# Side-chain changes in a minibinder against a DUF2795 protein

The target was a DUF2795 domain-containing protein from Propionibacteriales.

Target sequence: MSPATADVTVTPTADVVPAEPVTRVEILEILDDAFATGPASRGQLVQAARAQGARREVVSLLEQIPDRHYIHQRQLWVHMPQVPVGL

Starting minibinder: SEAERQLRLVQRFAAEVRAGRRDLQRALRRVKREGPRLMARLVRESRGPEEMARQERRFERYVGGLNEADDTRDDVLVALANLEVQLRRVLAE

Predicted structure:
């Protein structure tokens, strides 16, 4: 029996459904074209992620990196060491 | 199929890199040399030449910015995981 939407919105399990962990592969794919024309600032990365429909957890991670220009995605990982590779 | 064979090879290579059983410098050079070719083949067959070129450039941009002095094993593993994602997409089609 599929639980009703009310069960999802009422129970701690439904309201606190564990999100899949964010992975570096996920971020790589979300930021697919963000560096295509050159360096990207924090704001540009956040907007690129939002434009791709990235989930809240991804946007939040990007909002926490230093506000500077990044030339390569690997430069993000030092600011998100808790994010696993994925797969 | 060929995609299944390539998936197993990529997964085995990644496992060896993860375990520290491969020289990281040699692994990175191999990924830089062979990865874009594999990405291009996978994407061309499923999504056509324009998307192939886009994804090949993206992959080359990522791996081209890696180097052994600054990078961890995890950065090489991210590149391999990206190849694995593309292989899985081809197999799901």
């Amino acid at each position: 029996m599929s639980p009703a939407t009310a069960d999802v919105t009422v129970t701690p399990t439904a309201d606190v459904v564990p999100a899949e962990p964010v992975t570096r592969v996920e971020i790589l794919e979300i930021l697919d074209d963000a560096f295509a024309t050159g360096p990207a600032s924090r704001g540009q990365l956040v907007q690129a992620a939002r434009a791709q429909g990235a989930r809240r957890e991804v946007v939040s991670l990007l909002e926490q990196i230093p506000d500077r220009h990044y030339i390569h995605q690997r430069q993000l990982w030092v600011h998100m060491p808790q994010v696993p590779v994925g797969l | 199929s060929e995609a299944e064979r390539q998936l197993r090879l990529v997964q085995r290579f990644a496992a060896e890199v993860r375990a520290g059983r491969r020289d990281l410098q040699r692994a990175l050079r191999r990924v830089k040399r062979e990865g874009p070719r594999l990405m291009a083949r996978l994407v061309r067959e499923s999504r056509g030449p324009e998307e192939m070129a886009r994804q090949e450039r993206r992959f080359e941009r990522y791996v081209g910015g890696l180097n052994e002095a600054d990078d961890t094993r995890d950065d090489v593993l991210v590149a391999l995981a990206n190849l694995e994602v593309q292989l899985r997409r081809v197999l799901a089609e």

All structures and outcomes described here were computed, and none was tested in the laboratory.

## The faces of helices 3 and 4

The first candidate changed Gln55 to Ala and Arg61 to Ile in binder helix 3. The glutamine had hydrogen-bonded to target Asp32, while the arginine lay against target Phe35 and Ala36. Predicted affinity decreased sharply, and the starting design remained the incumbent. No reliable binding arrangement emerged, so contacts could not explain the loss or assign it to either change.

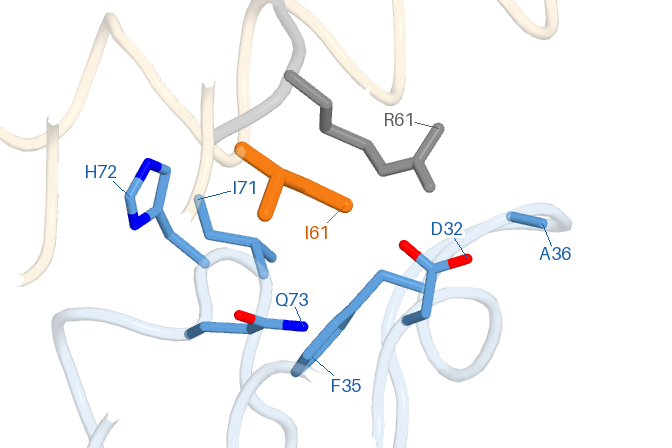
Binder Arg61 to Ile, with the old side chain in gray, the new in orange, and target residues including Asp32, Phe35 and Ala36 in blue. Here and below, any dashes link polar atoms that lie close in one sampled model; the text counts only contacts that most of the models share.

In binder helix 4, Val78 to Leu lengthened a side chain that touched target Arg24 and Val85. The modelled interface improved, and this candidate became the incumbent. Leucine kept both neighbors and also reached target Val25, Leu28 and Trp77, probably filling a hydrophobic patch that valine was too short to cover.

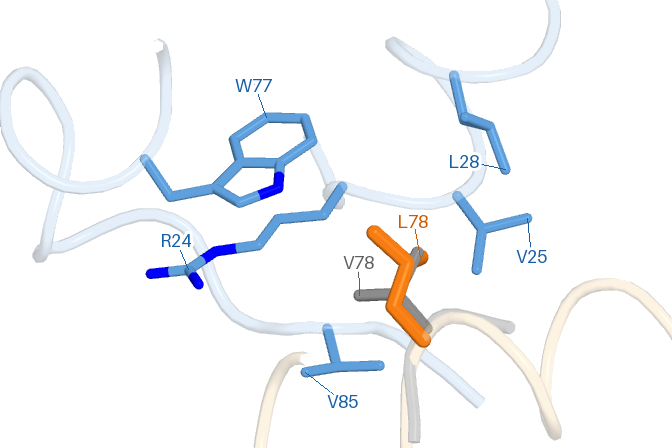
Binder Val78 to Leu among target Arg24, Val25, Leu28, Trp77 and Val85.

One turn along, binder Ala81 to Gly removed a methyl group resting on target Leu87. The calculation strongly disfavored it. Glycine only grazed target Val25 and Leu87, and may have cost both packing and helix stability.

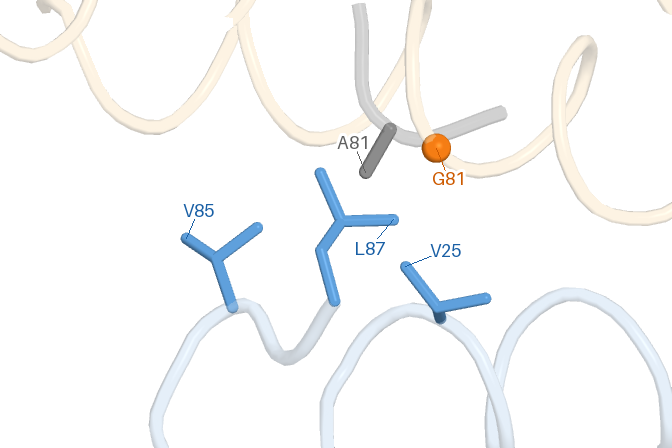
Binder Ala81 to Gly beside target Val25, Val85 and Leu87.

## The connecting loop and its flanks

Asp71 to Val altered a binder loop residue with no lasting target contact. Predicted affinity increased, and Val71 joined Leu78 in the incumbent. The valine merely brushed target Arg74. Binder Ala81 picked up target Val25, but contacts to target His72, Gln73 and Arg74 were lost elsewhere, leaving no clear explanation for the gain.

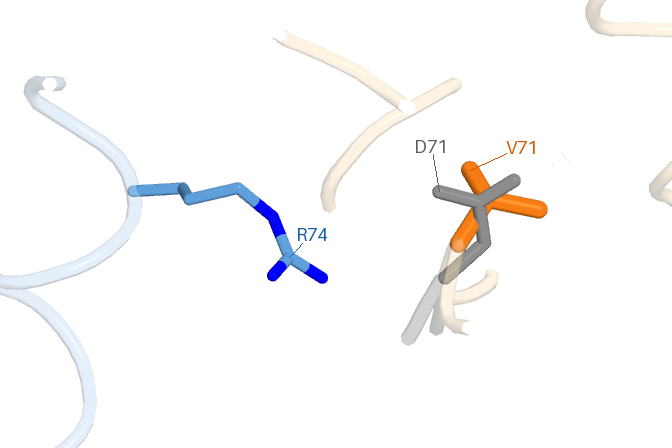
Binder Asp71 to Val near target Arg74.

The next candidate combined binder Ala69 to Arg, at a loop position with no stable partner, and Leu78 to Val, at the hydrophobic patch. The pair was inferior by the score. Arg69 found no partner either, and valine gave up target Val25, Leu28 and Trp77. Lost packing seemed the likelier cause, although this candidate did not separate the changes.

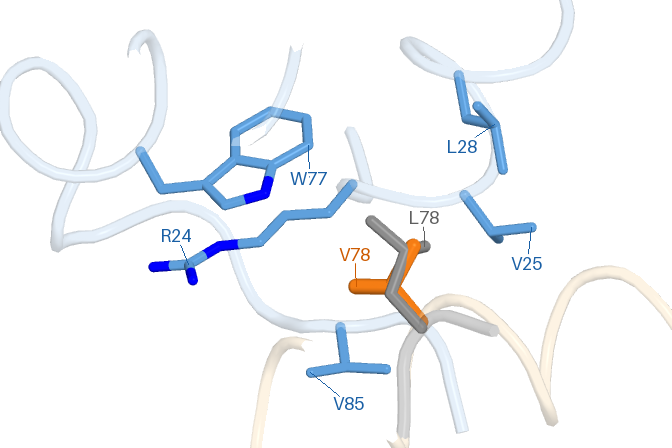
Binder Leu78 to Val with target Arg24, Val25, Leu28, Trp77 and Val85.

Binder Asp74 to Asn and Leu77 to Trp came together in helix 4. Both original residues touched target Val85, and the aspartate also formed a salt bridge with target Arg24. The modelled interface deteriorated. Both replacements still met target Val85, but the bridge disappeared, as did the packing of binder Ala81 and Glu84 against target Val25 and Leu87, respectively. The lost charge, the added bulk or both could have been responsible.

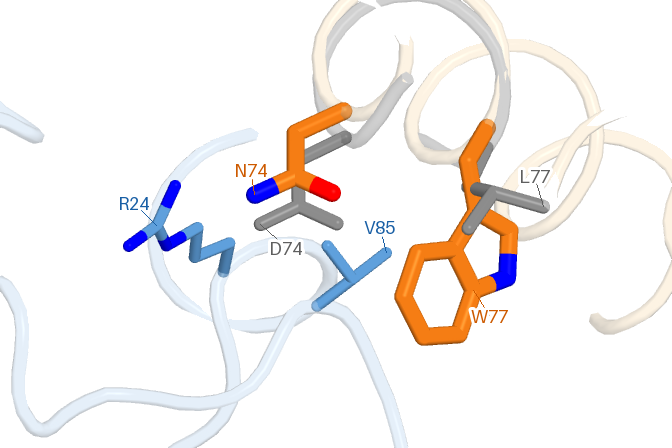
Binder Asp74 to Asn and Leu77 to Trp beside target Arg24 and Val85.

At the end of binder helix 3, Gly65 to Ala added a methyl group where glycine had skimmed target His72 and Arg74. This was expected to reduce affinity greatly. Alanine settled against target His72, while binder Tyr62 lost its packing and backbone hydrogen bond to that histidine. Apparently even a methyl crowded this corner.

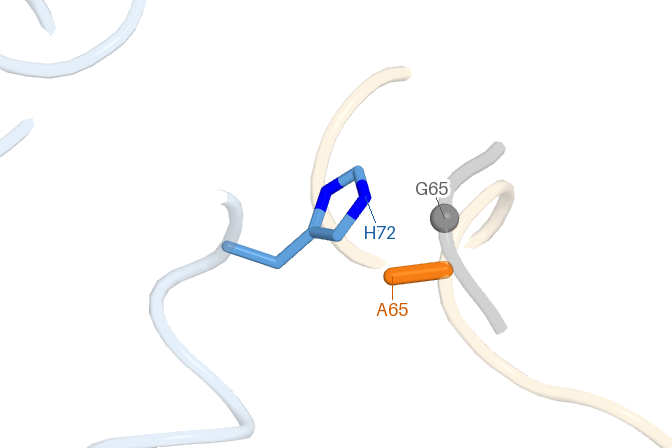
Binder Gly65 to Ala next to target His72.

## Around the target's His72 and acidic helix

Binder Tyr62 to Glu in helix 3 was paired with Asp75 to Ile in helix 4. The tyrosine had contacted target Leu28 and His72, and the aspartate had formed a salt bridge with target Arg74. Predicted affinity fell steeply. The binder shifted, with Glu62 meeting target His72, Gln73 and Arg74 but not Leu28, and Ile75 holding no steady contact. New hydrogen bonds presumably could not repay the combined loss of an aromatic ring and a charge pair.

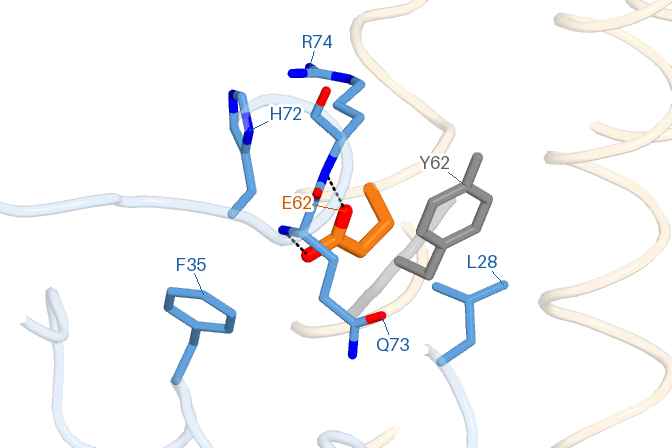
Binder Tyr62 to Glu among target Leu28, Phe35, His72, Gln73 and Arg74.

Binder Arg61 to Phe replaced a helix 3 side chain that, in the incumbent, hydrogen-bonded to the backbone of target Asp32, paired with Asp33 and leaned on Ala36. The candidate was far inferior by the score. The ring lay instead against target Leu28, Phe35 and Gln73, while binder Tyr62 lost target His72 and binder Asp74 lost its bridge to target Arg24. The new hydrophobic packing seemed to come at the expense of the surrounding interface.

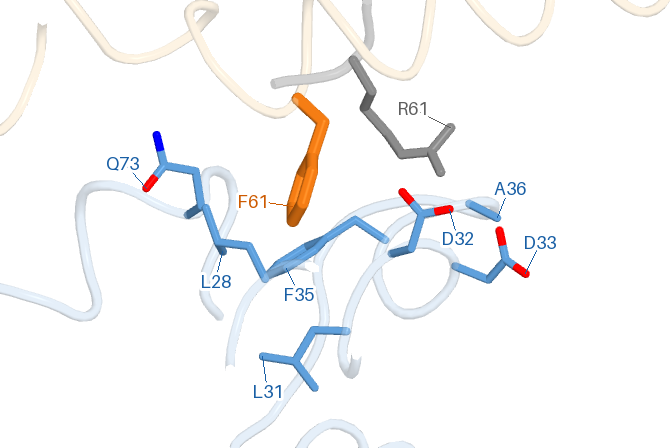
Binder Arg61 to Phe with target Leu28, Asp32, Asp33, Phe35, Ala36 and Gln73.

Another helix 3 candidate combined binder Arg54 to Tyr, at a position just reaching target Asp32, with Arg61 to Leu, at the link to target Asp32, Asp33 and Ala36. It was disfavored by the calculation. Tyr54 stayed marginal, and Leu61 lodged against target Leu28, Asp32 and Gln73. Binder Arg57 and Arg58 gained salt bridges to target Asp33 and Glu29, respectively, but these apparently did not offset the losses, which again included the hold of binder Tyr62 on target His72.

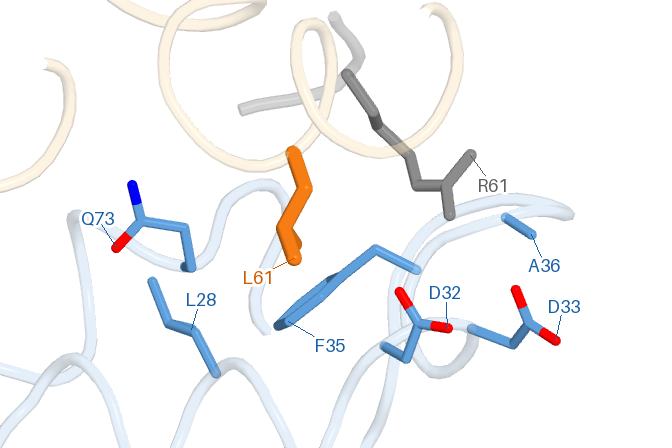
Binder Arg61 to Leu near target Leu28, Asp32, Asp33 and Gln73.

Late in binder helix 4, Arg89 to Met removed the charge that paired with target Glu29. Predicted affinity decreased. Methionine made no persistent contact, suggesting that a long side chain was of little use here without the charge.

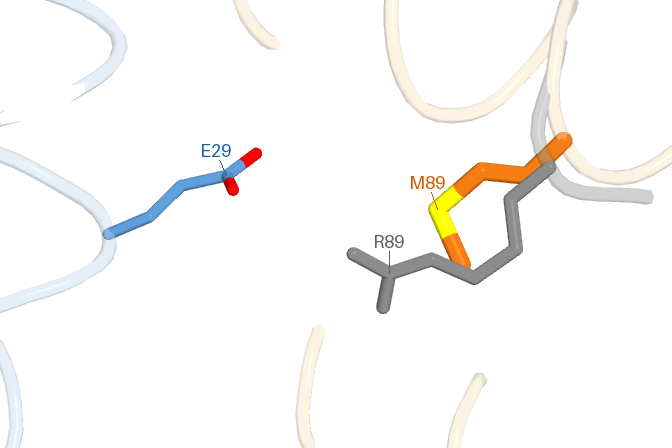
Binder Arg89 to Met opposite target Glu29.

Binder Arg61 to Leu was then made alone, again replacing the partner of target Asp32, Asp33 and Ala36. The modelled interface deteriorated. Leucine contacted target Leu28, Phe35 and Gln73, the same substitute salt bridges appeared, and binder Tyr62 once more left target His72. The leucine was therefore sufficient for a loss, probably because it traded the arginine's polar contacts for packing that disturbed its neighbor.

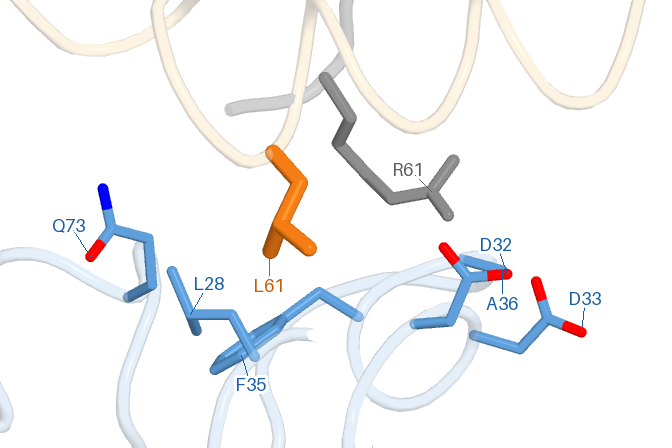
Binder Arg61 to Leu with target Leu28, Asp32, Asp33, Phe35, Ala36 and Gln73.

## Opposite the target's Arg24

Binder Asp74 to Ser shortened the helix 4 residue that bridged to target Arg24 and touched target Val85. The change was expected to reduce affinity. Serine still hydrogen-bonded to the arginine, but this neutral contact was probably an incomplete substitute for the salt bridge.

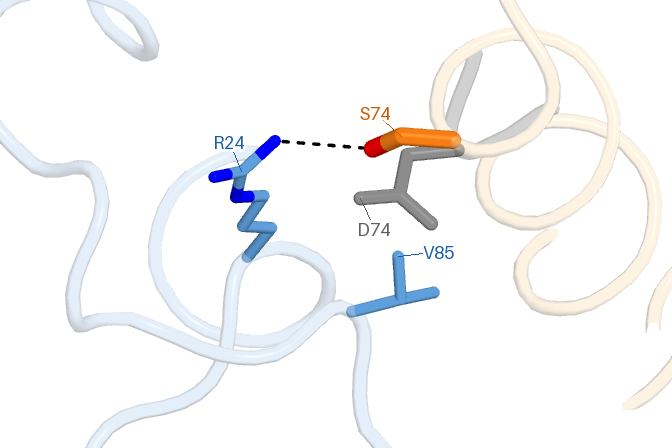
Binder Asp74 to Ser beside target Arg24 and Val85.

Binder Asp74 to Val offered those same target residues a nonpolar side chain. Here the modelled interface deteriorated severely. Valine scarcely reached either one, and binder Leu77 and Ala81 lost target Val85 and Val25, respectively. Together, these candidates suggested that charge served best at this position, with a neutral polar group the lesser loss.

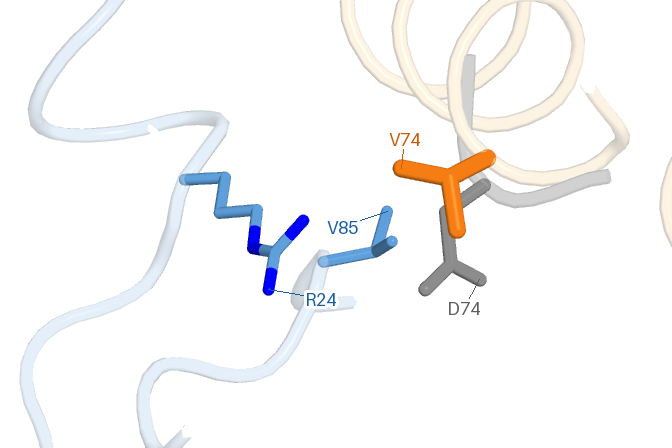
Binder Asp74 to Val beside target Arg24 and Val85.

## The acidic patch and adjoining hydrophobic surface

Binder Gln55 to Arg and Arg58 to Ala moved a positive charge one turn along helix 3. In the incumbent, Gln55 had no regular partner, while Arg58 lay against target Asp32 and formed a salt bridge with it. The calculation favored the pair, and both changes were carried forward. Arg55 bridged to target Glu29, Ala58 retained packing against target Asp32, and binder Arg54 and Leu66 gained contacts with target Asp33 and His72, respectively. The charge may have been better placed, although neither change was tested alone.

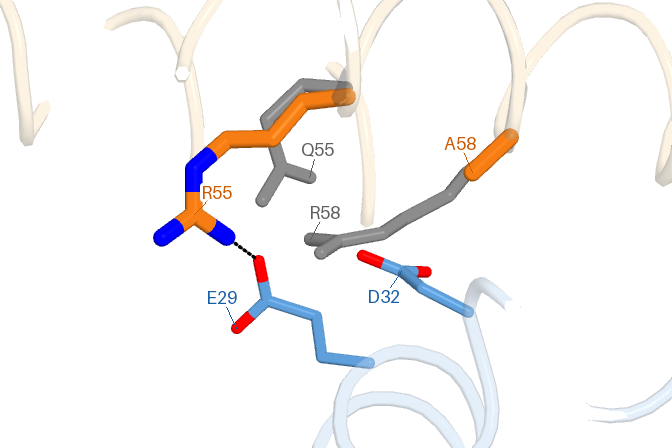
Binder Gln55 to Arg and Arg58 to Ala opposite target Glu29 and Asp32.

Binder Arg61 to Trp and Ala81 to Leu placed bulky nonpolar groups on both helices. The arginine had engaged target Asp32, Asp33 and Ala36, and the alanine target Val25 and Leu87. A large decrease in predicted affinity followed. Trp61 lay on target Leu28 and Phe35, Leu81 kept only target Val25, and the salt bridges from binder Arg55 and Asp74 vanished. Either replacement might have prevented the helices from seating closely.

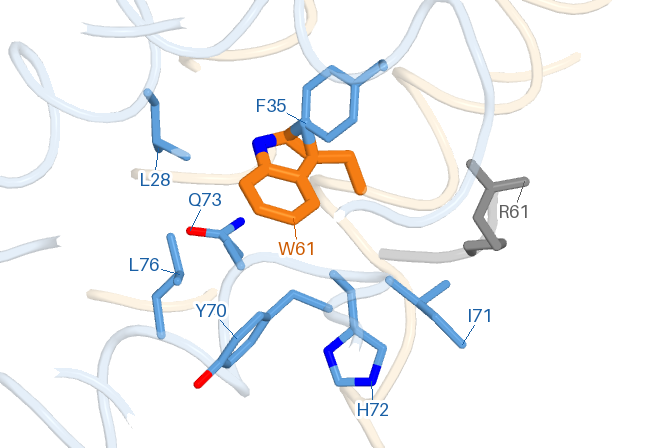
Binder Arg61 to Trp near target Leu28, Phe35 and His72, with the old binder superposed on the new pose.

Binder Leu78 to Val, now on its own, shortened the side chain spanning target Arg24, Val25, Leu28, Trp77 and Val85. It was inferior to the incumbent by the score. Of those partners, valine kept only Arg24 and Val85, supporting the inference that leucine's reach mattered.

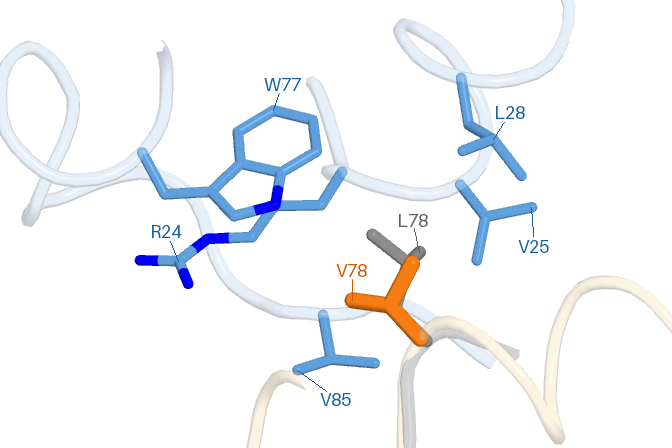
Binder Leu78 to Val among target Arg24, Val25, Leu28, Trp77 and Val85.

## The interface as a whole

The best candidate overall carried Gln55 to Arg, Arg58 to Ala, Asp71 to Val and Val78 to Leu. It was far superior to the start by the score, and its interface was predicted with confidence.

Final minibinder: SEAERQLRLVQRFAAEVRAGRRDLQRALRRVKREGPRLMARLVRESRGPEEMARRERAFERYVGGLNEADVTRDDVLLALANLEVQLRRVLAE

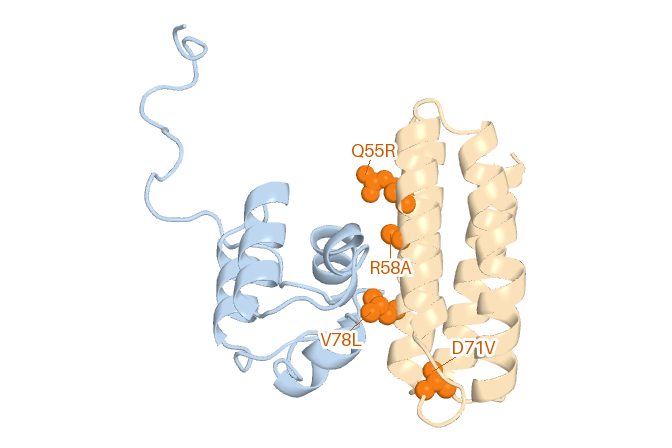
The final complex, with the target in pale blue, the binder in pale orange and side chains that differ from the start as orange spheres.

The predictions favored a closely fitted hydrophobic center bordered by complementary charges. In binder helix 4, that meant leucine at position 78 to reach target Val25, Leu28 and Trp77, and alanine at 81 against target Val25 and Leu87. Binder arginines at 55, 61 and 89 suited the acidic stretch of target Glu29, Asp32 and Asp33, while binder Asp74 matched target Arg24. Binder Tyr62 against target Leu28 and His72, and binder Asp75 against target Arg74, also appeared worth keeping, though they were only changed together. Likewise, binder Arg55 and Ala58 were favored as a pair, while Val71 helped for no evident structural reason.

The calculation disfavored hydrophobic replacements for binder Arg61, loss of charge at 74 or 89, shorter side chains at 78 or 81, and even a methyl group at Gly65. Added packing was generally a poor trade in these models when it cost a salt bridge or separated binder Tyr62 from target His72.